User: The target is a putative nucleotidyltransferase from Thermus thermophilus. How does the starting minibinder sit on it?
Target: MATSLDRDKEAVLRALRPYLEGTGTRLFLFGSFARGEGRQASDLDLALLSPVPLKDLMPLLREALEEAPVVRRVDLVDLAEAEPAFRERVLSEGVLWAEF
Starting binder: SSEKRLNEVAKRLADELIKKIEKVFGGDSEEAVKRVKKLAKSKNKKVKRAFIAQAAIARQIKDPEKFKKSVENMLKKLEALQ

Modelled complex:
Amino acid sequence: MATSLDRDKEAVLRALRPYLEGTGTRLFLFGSFARGEGRQASDLDLALLSPVPLKDLMPLLREALEEAPVVRRVDLVDLAEAEPAFRERVLSEGVLWAEF
Amino acid sequence: SSEKRLNEVAKRLADELIKKIEKVFGGDSEEAVKRVKKLAKSKNKKVKRAFIAQAAIARQIKDPEKFKKSVENMLKKLEALQ
């Protein structure tokens, strides 16, 4: 049986793939779920690292996630635009969910 | 609203890609430009979303010969999906 988080992961990937397939973008889970501290009510914290600038795509990606069958509120961060210390933390401690 | 944003992003990426096609292809750019414009306006949302991804990739290619090949491959692939 897939867990609730597993179902969320599949829904997220299905929502993002049409925009990201072939771009070389990596998707990471971070925050409470990545630390094993996630609860039913916890937000789903996601980060993208892409060799392609995502600035124009980010609003579309966020809208796709809002429309996806994910009950949790989803935060999506573009690591290329994040502070270097945060990016390093996600790359070292985050859970890689996909490479597009 | 979300369809409006999809169209706006597709148009912006198409315009930027077209500028580079005109620069890199030179006199041979007319056909590729017409095909890019058509794909960016596709009524098939799957094609339009794929166009956005592939146009973003192609724009970053600095080598002229690789850029030309990437654009031609993108056009063929996406036209086959329509």

Expert: This helical, 82-residue design has no reliably predicted position on the target. All structures and binding changes here are computed by a model, not measured.

User: Would D28G with Q60L be expected to raise or lower binding?

Expert: Lower it, the model predicts. The binder loses a charge in a loop and an amide in helix 3. Its placement stays uncertain, so contacts offer no explanation.

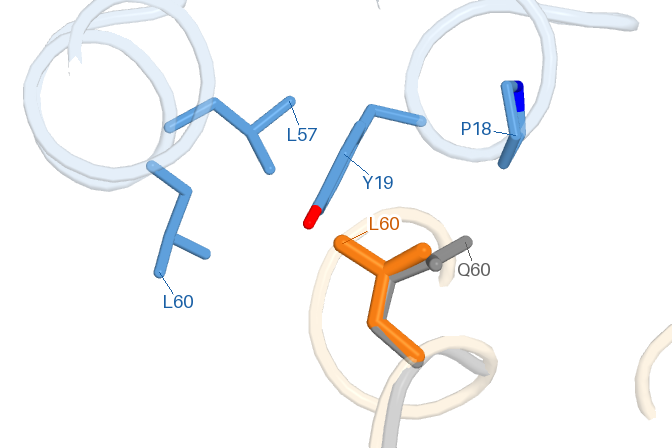
Q60L near target Pro18, Tyr19, Leu57 and Leu60, with the old binder overlaid on the new pose; close-ups show old side chains gray, new ones orange and target residues blue. Throughout, dashed lines are the polar contacts of just the one model drawn; a bond that most other predictions lack is treated as absent in the text.

User: What happens to predicted affinity with V9L, I52V and A53S?

Expert: Predicted affinity holds about steady, though a pose emerges. Binder Leu9, in helix 1, rests against target Asp56 and Leu57. In helix 3, Ser53 hydrogen-bonds to the target's Tyr19 backbone, while Val52 finds no lasting partner. These substitutions aren't kept.

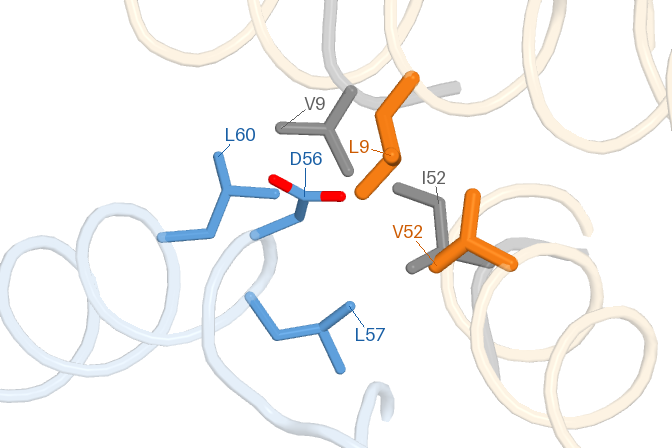
V9L and I52V with target Asp56, Leu57 and Leu60.

User: Do R12P, L13V and R49T tighten or loosen the modelled complex?

Expert: They loosen it in the model, and no clear pose appears. Proline may disrupt the binder's helix 1, but its effect can't be separated from the others.

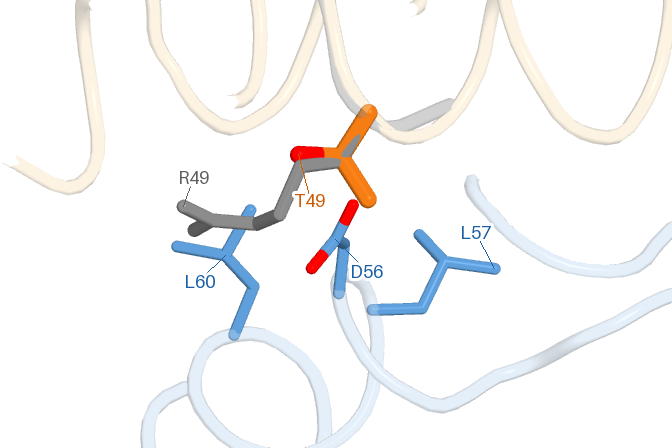
R49T near target Asp56, Leu57 and Leu60, with the old binder overlaid on the new pose.

User: Is A56S with R59Y predicted to bind better or worse?

Expert: Worse, by prediction. Helix 3 of the binder gains hydroxyl groups and loses a positive charge, but without a dependable pose the cause is unclear.

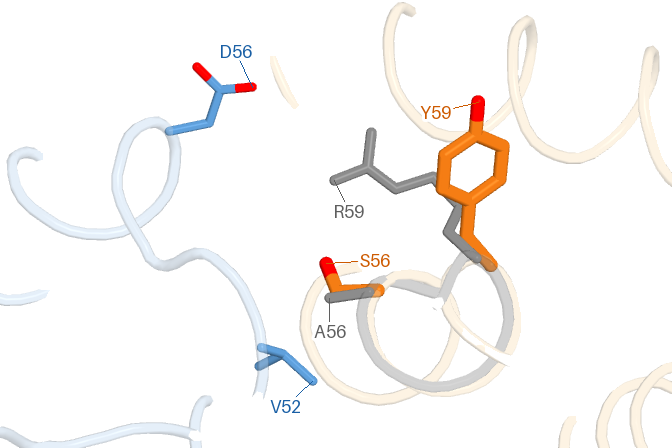
A56S and R59Y with target Val52 and Asp56.

User: Is V9L alone expected to raise or lower binding?

Expert: Lower it, the model suggests. The larger side chain doesn't settle the binder by itself, so the earlier pose apparently needed I52V, A53S or both.

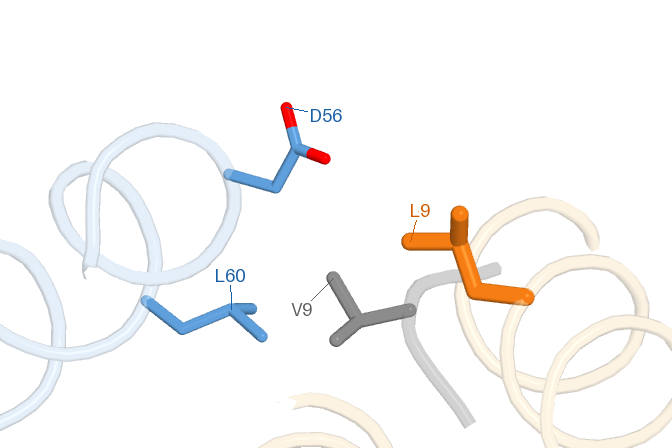
V9L with target Asp56 and Leu60.

User: What does A53G do to computed affinity?

Expert: Predicted affinity rises, making this the best design so far. The binder now takes a defined position, with Gly53 just grazing target Tyr19 and Thr23. Glycine usually costs helix stability, but removing the methyl group plausibly lets helix 3 approach the target more closely.

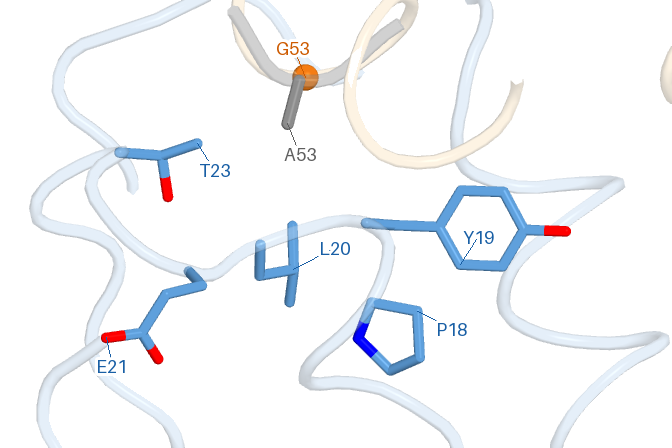
A53G with target Pro18, Tyr19, Leu20, Glu21 and Thr23.

User: Building on that, do R49V and A56T tighten or loosen the modelled complex?

Expert: Neither; the modelled binding is about the same, and the pair isn't kept. Binder Val49 lies against target Pro18 and Tyr19, as arginine does. Thr56 meets target Val52 more fully than alanine. Binder Ile57 shifts from target Val52 toward Gly22, and binder Leu6 leaves target Tyr19, so gains and losses may cancel.

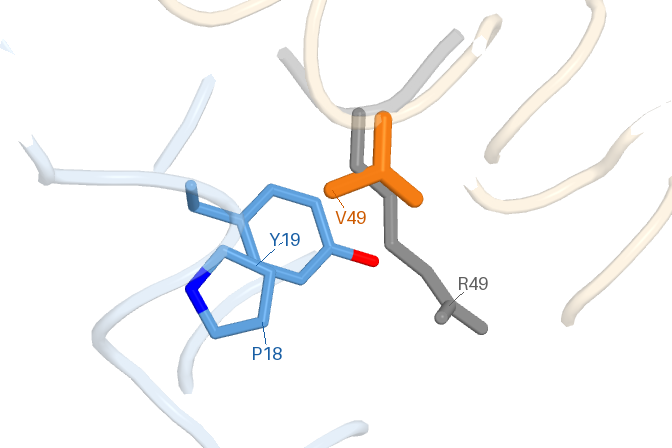
R49V with target Pro18 and Tyr19.

User: Is R5W with A56G expected to bind better or worse than the best design so far?

Expert: Far worse in the prediction, and the pose dissolves. Binder Arg5 normally lies along target Pro59 and Leu60 and forms a salt bridge with Glu63, which tryptophan cannot do. Glycine also removes binder Ala56's light contact with target Val52 and Leu57. Either could matter.

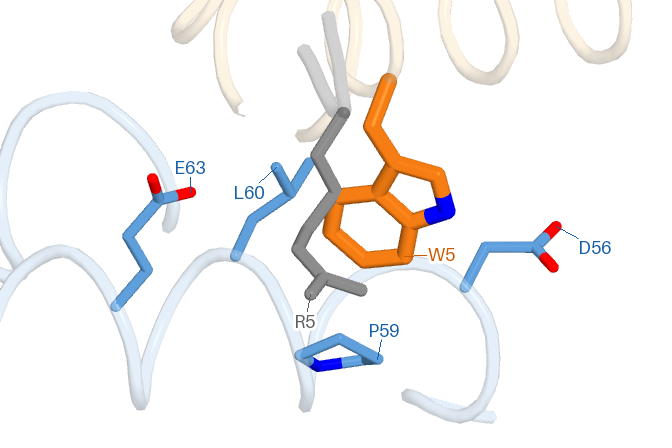
R5W with target Asp56, Pro59, Leu60 and Glu63.

User: Are S1H, A50E and I57L predicted to raise or lower binding?

Expert: They are predicted to lower it, and the placement becomes uncertain. Beforehand, binder Ser1 skims target Glu63, Ala50 skims Pro18, and Ile57 sits against Thr23 and Val52. Glutamate may be too large or charged beside Pro18, though nothing isolates it.

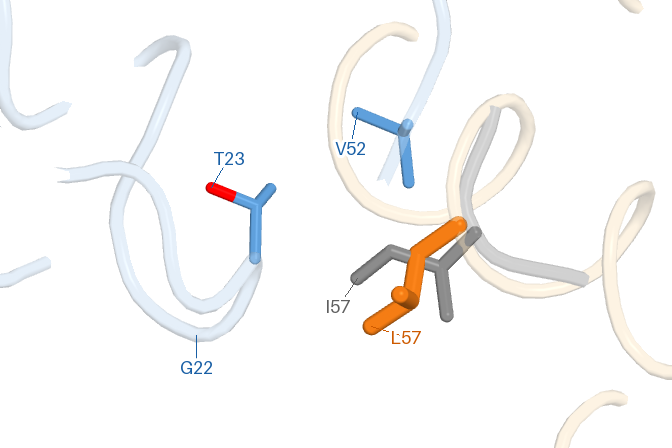
I57L with target Gly22, Thr23 and Val52.

User: What happens to predicted affinity with R49K, L75I and L81M?

Expert: Computed affinity rises, and all three carry forward. Binder Lys49 keeps arginine's contacts with target Pro18 and Tyr19. Binder positions 75 and 81, in helix 4, have no persistent target contact before or after, and binder Gln60 loses target Val52. The contacts don't explain this gain.

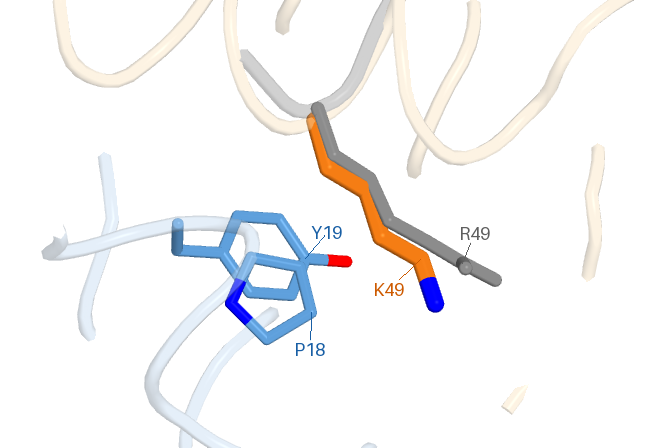
R49K with target Pro18 and Tyr19.

User: In the model, do A56V and K66E tighten or loosen the complex?

Expert: They tighten the modelled complex greatly, giving the best design so far. Binder Val56 nestles against target Val52 and Leu57, which alanine only brushes. Binder residue 66, in helix 4, stays off the interface. Filling that hydrophobic patch is the likelier cause, though valine isn't tested alone.

Elsewhere, binder Ser2 trades a backbone hydrogen bond to target Glu63 for a hydrogen bond to Glu67, and Gln60 regains target Val52. Binder Leu6 leaves target Leu60, and binder Glu16 no longer sits near the like-charged target Asp56.

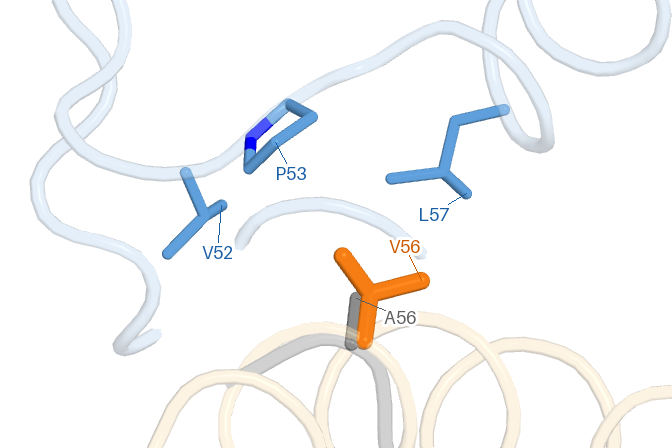
A56V with target Val52, Pro53 and Leu57.

User: Is K49G with R59H expected to bind better or worse than that?

Expert: Far worse, the model predicts. Binder Gly49 retains only faint contact with target Pro18 and Tyr19, and His59 loses arginine's salt bridge to target Asp56. Histidine is shorter and mostly uncharged, so both packing and charge pairing probably suffer.

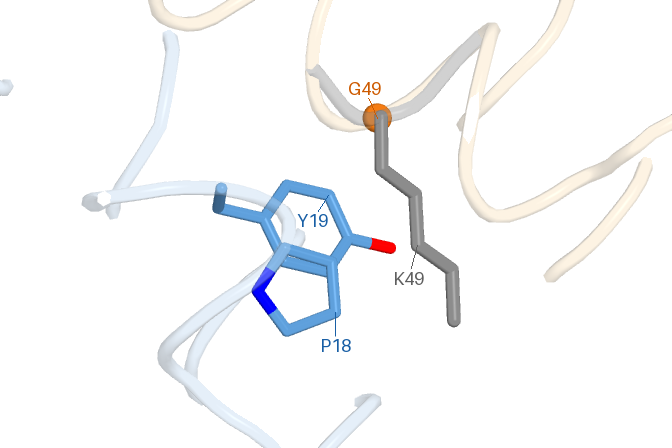
K49G with target Pro18 and Tyr19.

User: Would R5A, K49I and Q54K be expected to raise or lower binding?

Expert: They are expected to lower it sharply. Binder Ala5 gives up the salt bridge to target Glu63 and most nearby packing. Ile49 still meets target Pro18 and Tyr19, but Lys54 loses glutamine's hydrogen bond to the target's Glu21 backbone. Binder Ala50's backbone bond to Pro18 and Leu6's contact with Tyr19 also go, so the damage may be shared.

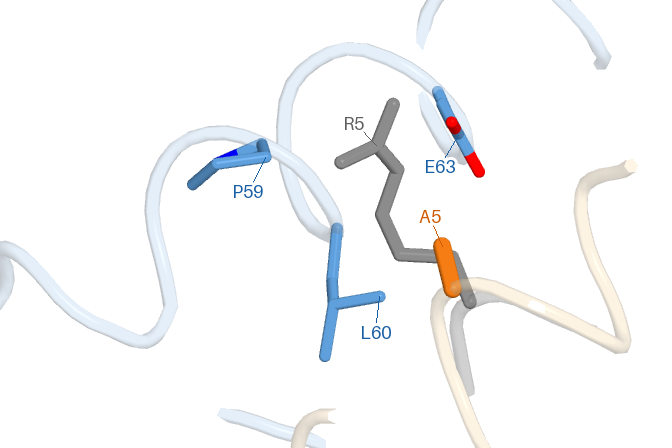
R5A with target Pro59, Leu60 and Glu63.

User: What do L6F and Q54Y do to computed affinity?

Expert: Predicted affinity falls. Binder Phe6 keeps leucine's contact with target Tyr19 and adds Leu60, but Tyr54 drops the hydrogen bond to target Glu21. Binder Ile52 shifts from target Leu57 toward Tyr19, and Arg5 leaves target Pro59. The extra aromatic contact apparently doesn't repay those losses.

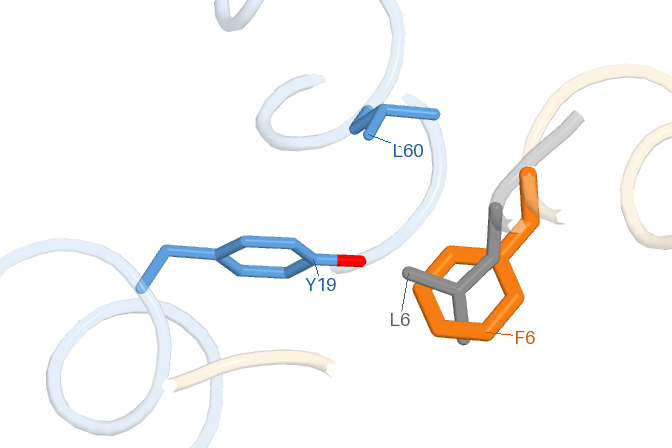
L6F with target Tyr19 and Leu60.

User: Does K49L tighten or loosen the modelled complex?

Expert: It loosens it greatly in the model, leaving no trustworthy pose. Binder Lys49 lays its flexible chain against target Pro18 and Tyr19, and leucine's shape or lack of charge may suit that spot poorly. Yet valine is tolerated there alongside A56T in an earlier round, so charge doesn't seem essential.

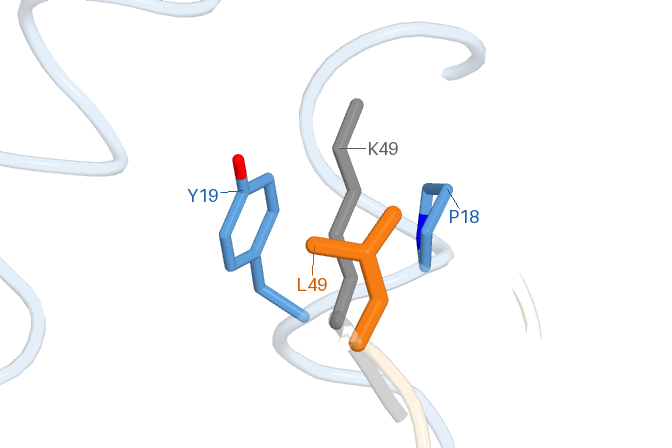
K49L with target Pro18 and Tyr19.

User: Is G53V predicted to bind better or worse?

Expert: Far worse, by prediction. Binder Val53 presses on target Tyr19, which glycine only grazes. Meanwhile, binder Ala50 and Gln54 lose their hydrogen bonds to the backbone of target Pro18 and Glu21, and Ile52 loses target Leu57. The added bulk probably props helix 3 away from the surface.

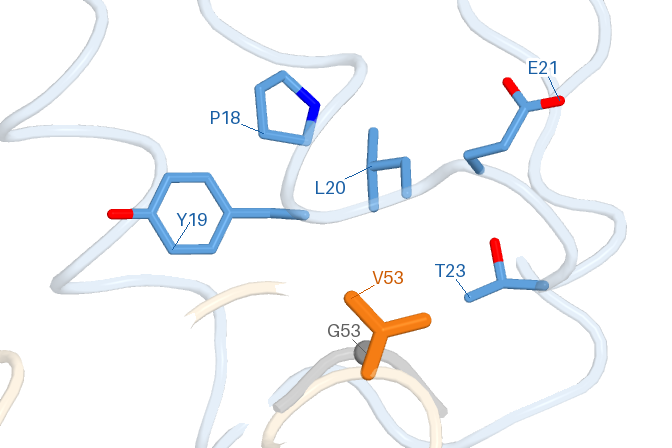
G53V with target Pro18, Tyr19, Leu20, Glu21 and Thr23.

User: Is R5E with R59Q expected to raise or lower binding?

Expert: Lower it, according to the prediction. Binder Glu5 still touches target Leu60, but places a negative charge beside Glu63, formerly its salt-bridge partner. Neutral Gln59 loses the bridge to target Asp56. This acidic stretch of the target appears to prefer positive partners.

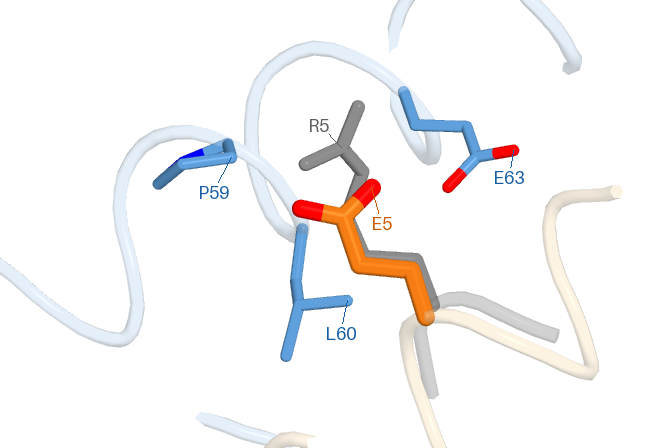
R5E with target Pro59, Leu60 and Glu63.

User: What happens to predicted affinity with L6P and L13E?

Expert: Computed affinity falls steeply. Binder Pro6 loses leucine's contact with target Tyr19, and Glu13 loses a light touch on target Asp56. Binder Arg12's salt bridge to Asp56 also breaks. Proline may distort helix 1, while glutamate may be repelled by that aspartate.

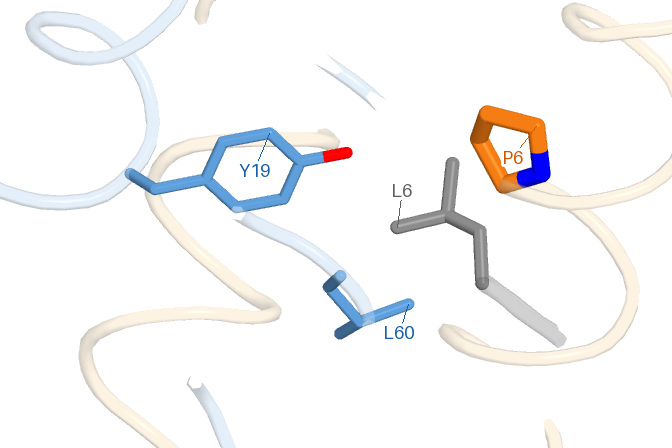
L6P with target Tyr19 and Leu60.

User: In the model, does I57V tighten or loosen the complex?

Expert: It tightens the modelled complex, and the substitution is kept. Binder Val57 keeps isoleucine's contact with target Thr23 and also reaches target Val52. Being one carbon smaller, it may fit more neatly between them.

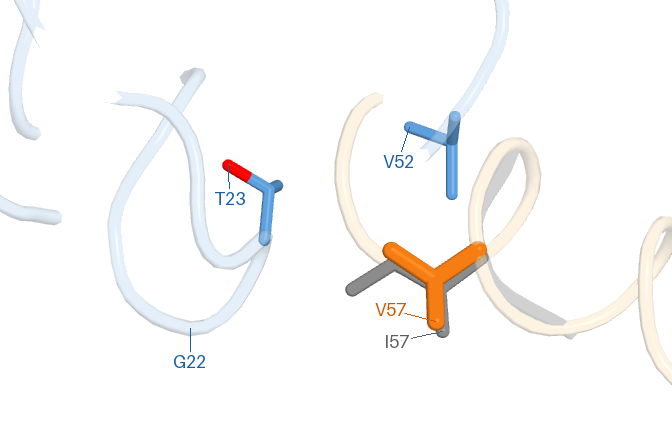
I57V with target Gly22, Thr23 and Val52.

User: Which design is best overall, and what does this target want?

Expert: The best carries R49K, A53G, A56V, I57V, K66E, L75I and L81M. It has a confidently modelled interface and is predicted to bind far better than the start.
Final binder: SSEKRLNEVAKRLADELIKKIEKVFGGDSEEAVKRVKKLAKSKNKKVKKAFIGQAVVARQIKDPEEFKKSVENMIKKLEAMQ

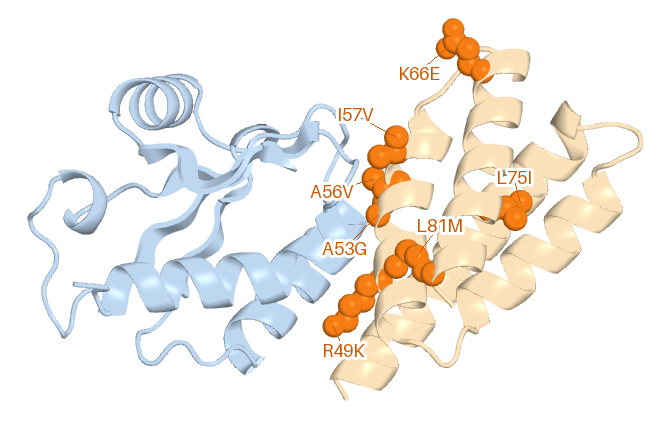
The final complex, with the target pale blue, the binder pale orange and side chains differing from the start as orange spheres.

The predictions favor a close-fitting helix 3. Glycine at binder position 53 seems to leave room for Ala50 and Gln54 to hydrogen-bond to the target backbone at Pro18 and Glu21. Compact hydrophobic groups suit the neighboring surface: binder Val56 against target Val52 and Leu57, Val57 against Thr23 and Val52, and Ile52 against Leu57 and Leu60. Binder Lys49 covers target Pro18 and Tyr19, while Gln60 covers target Val52 and Pro53.

From helix 1, binder Leu6 and Val9 supply hydrophobic contact with target Tyr19 and Leu60, and Ser2 hydrogen-bonds to Glu67. The target's acids are matched by positive side chains, with binder Arg5 facing Glu63, and Arg12 and Arg59 facing Asp56.

In these predictions, the clearest things to avoid in the binder are bulk at 53 and leucine at 49. Combined substitutions also argue, less directly, against removing those arginines, replacing Gln54, putting acids near the target's acids, or placing proline in helix 1.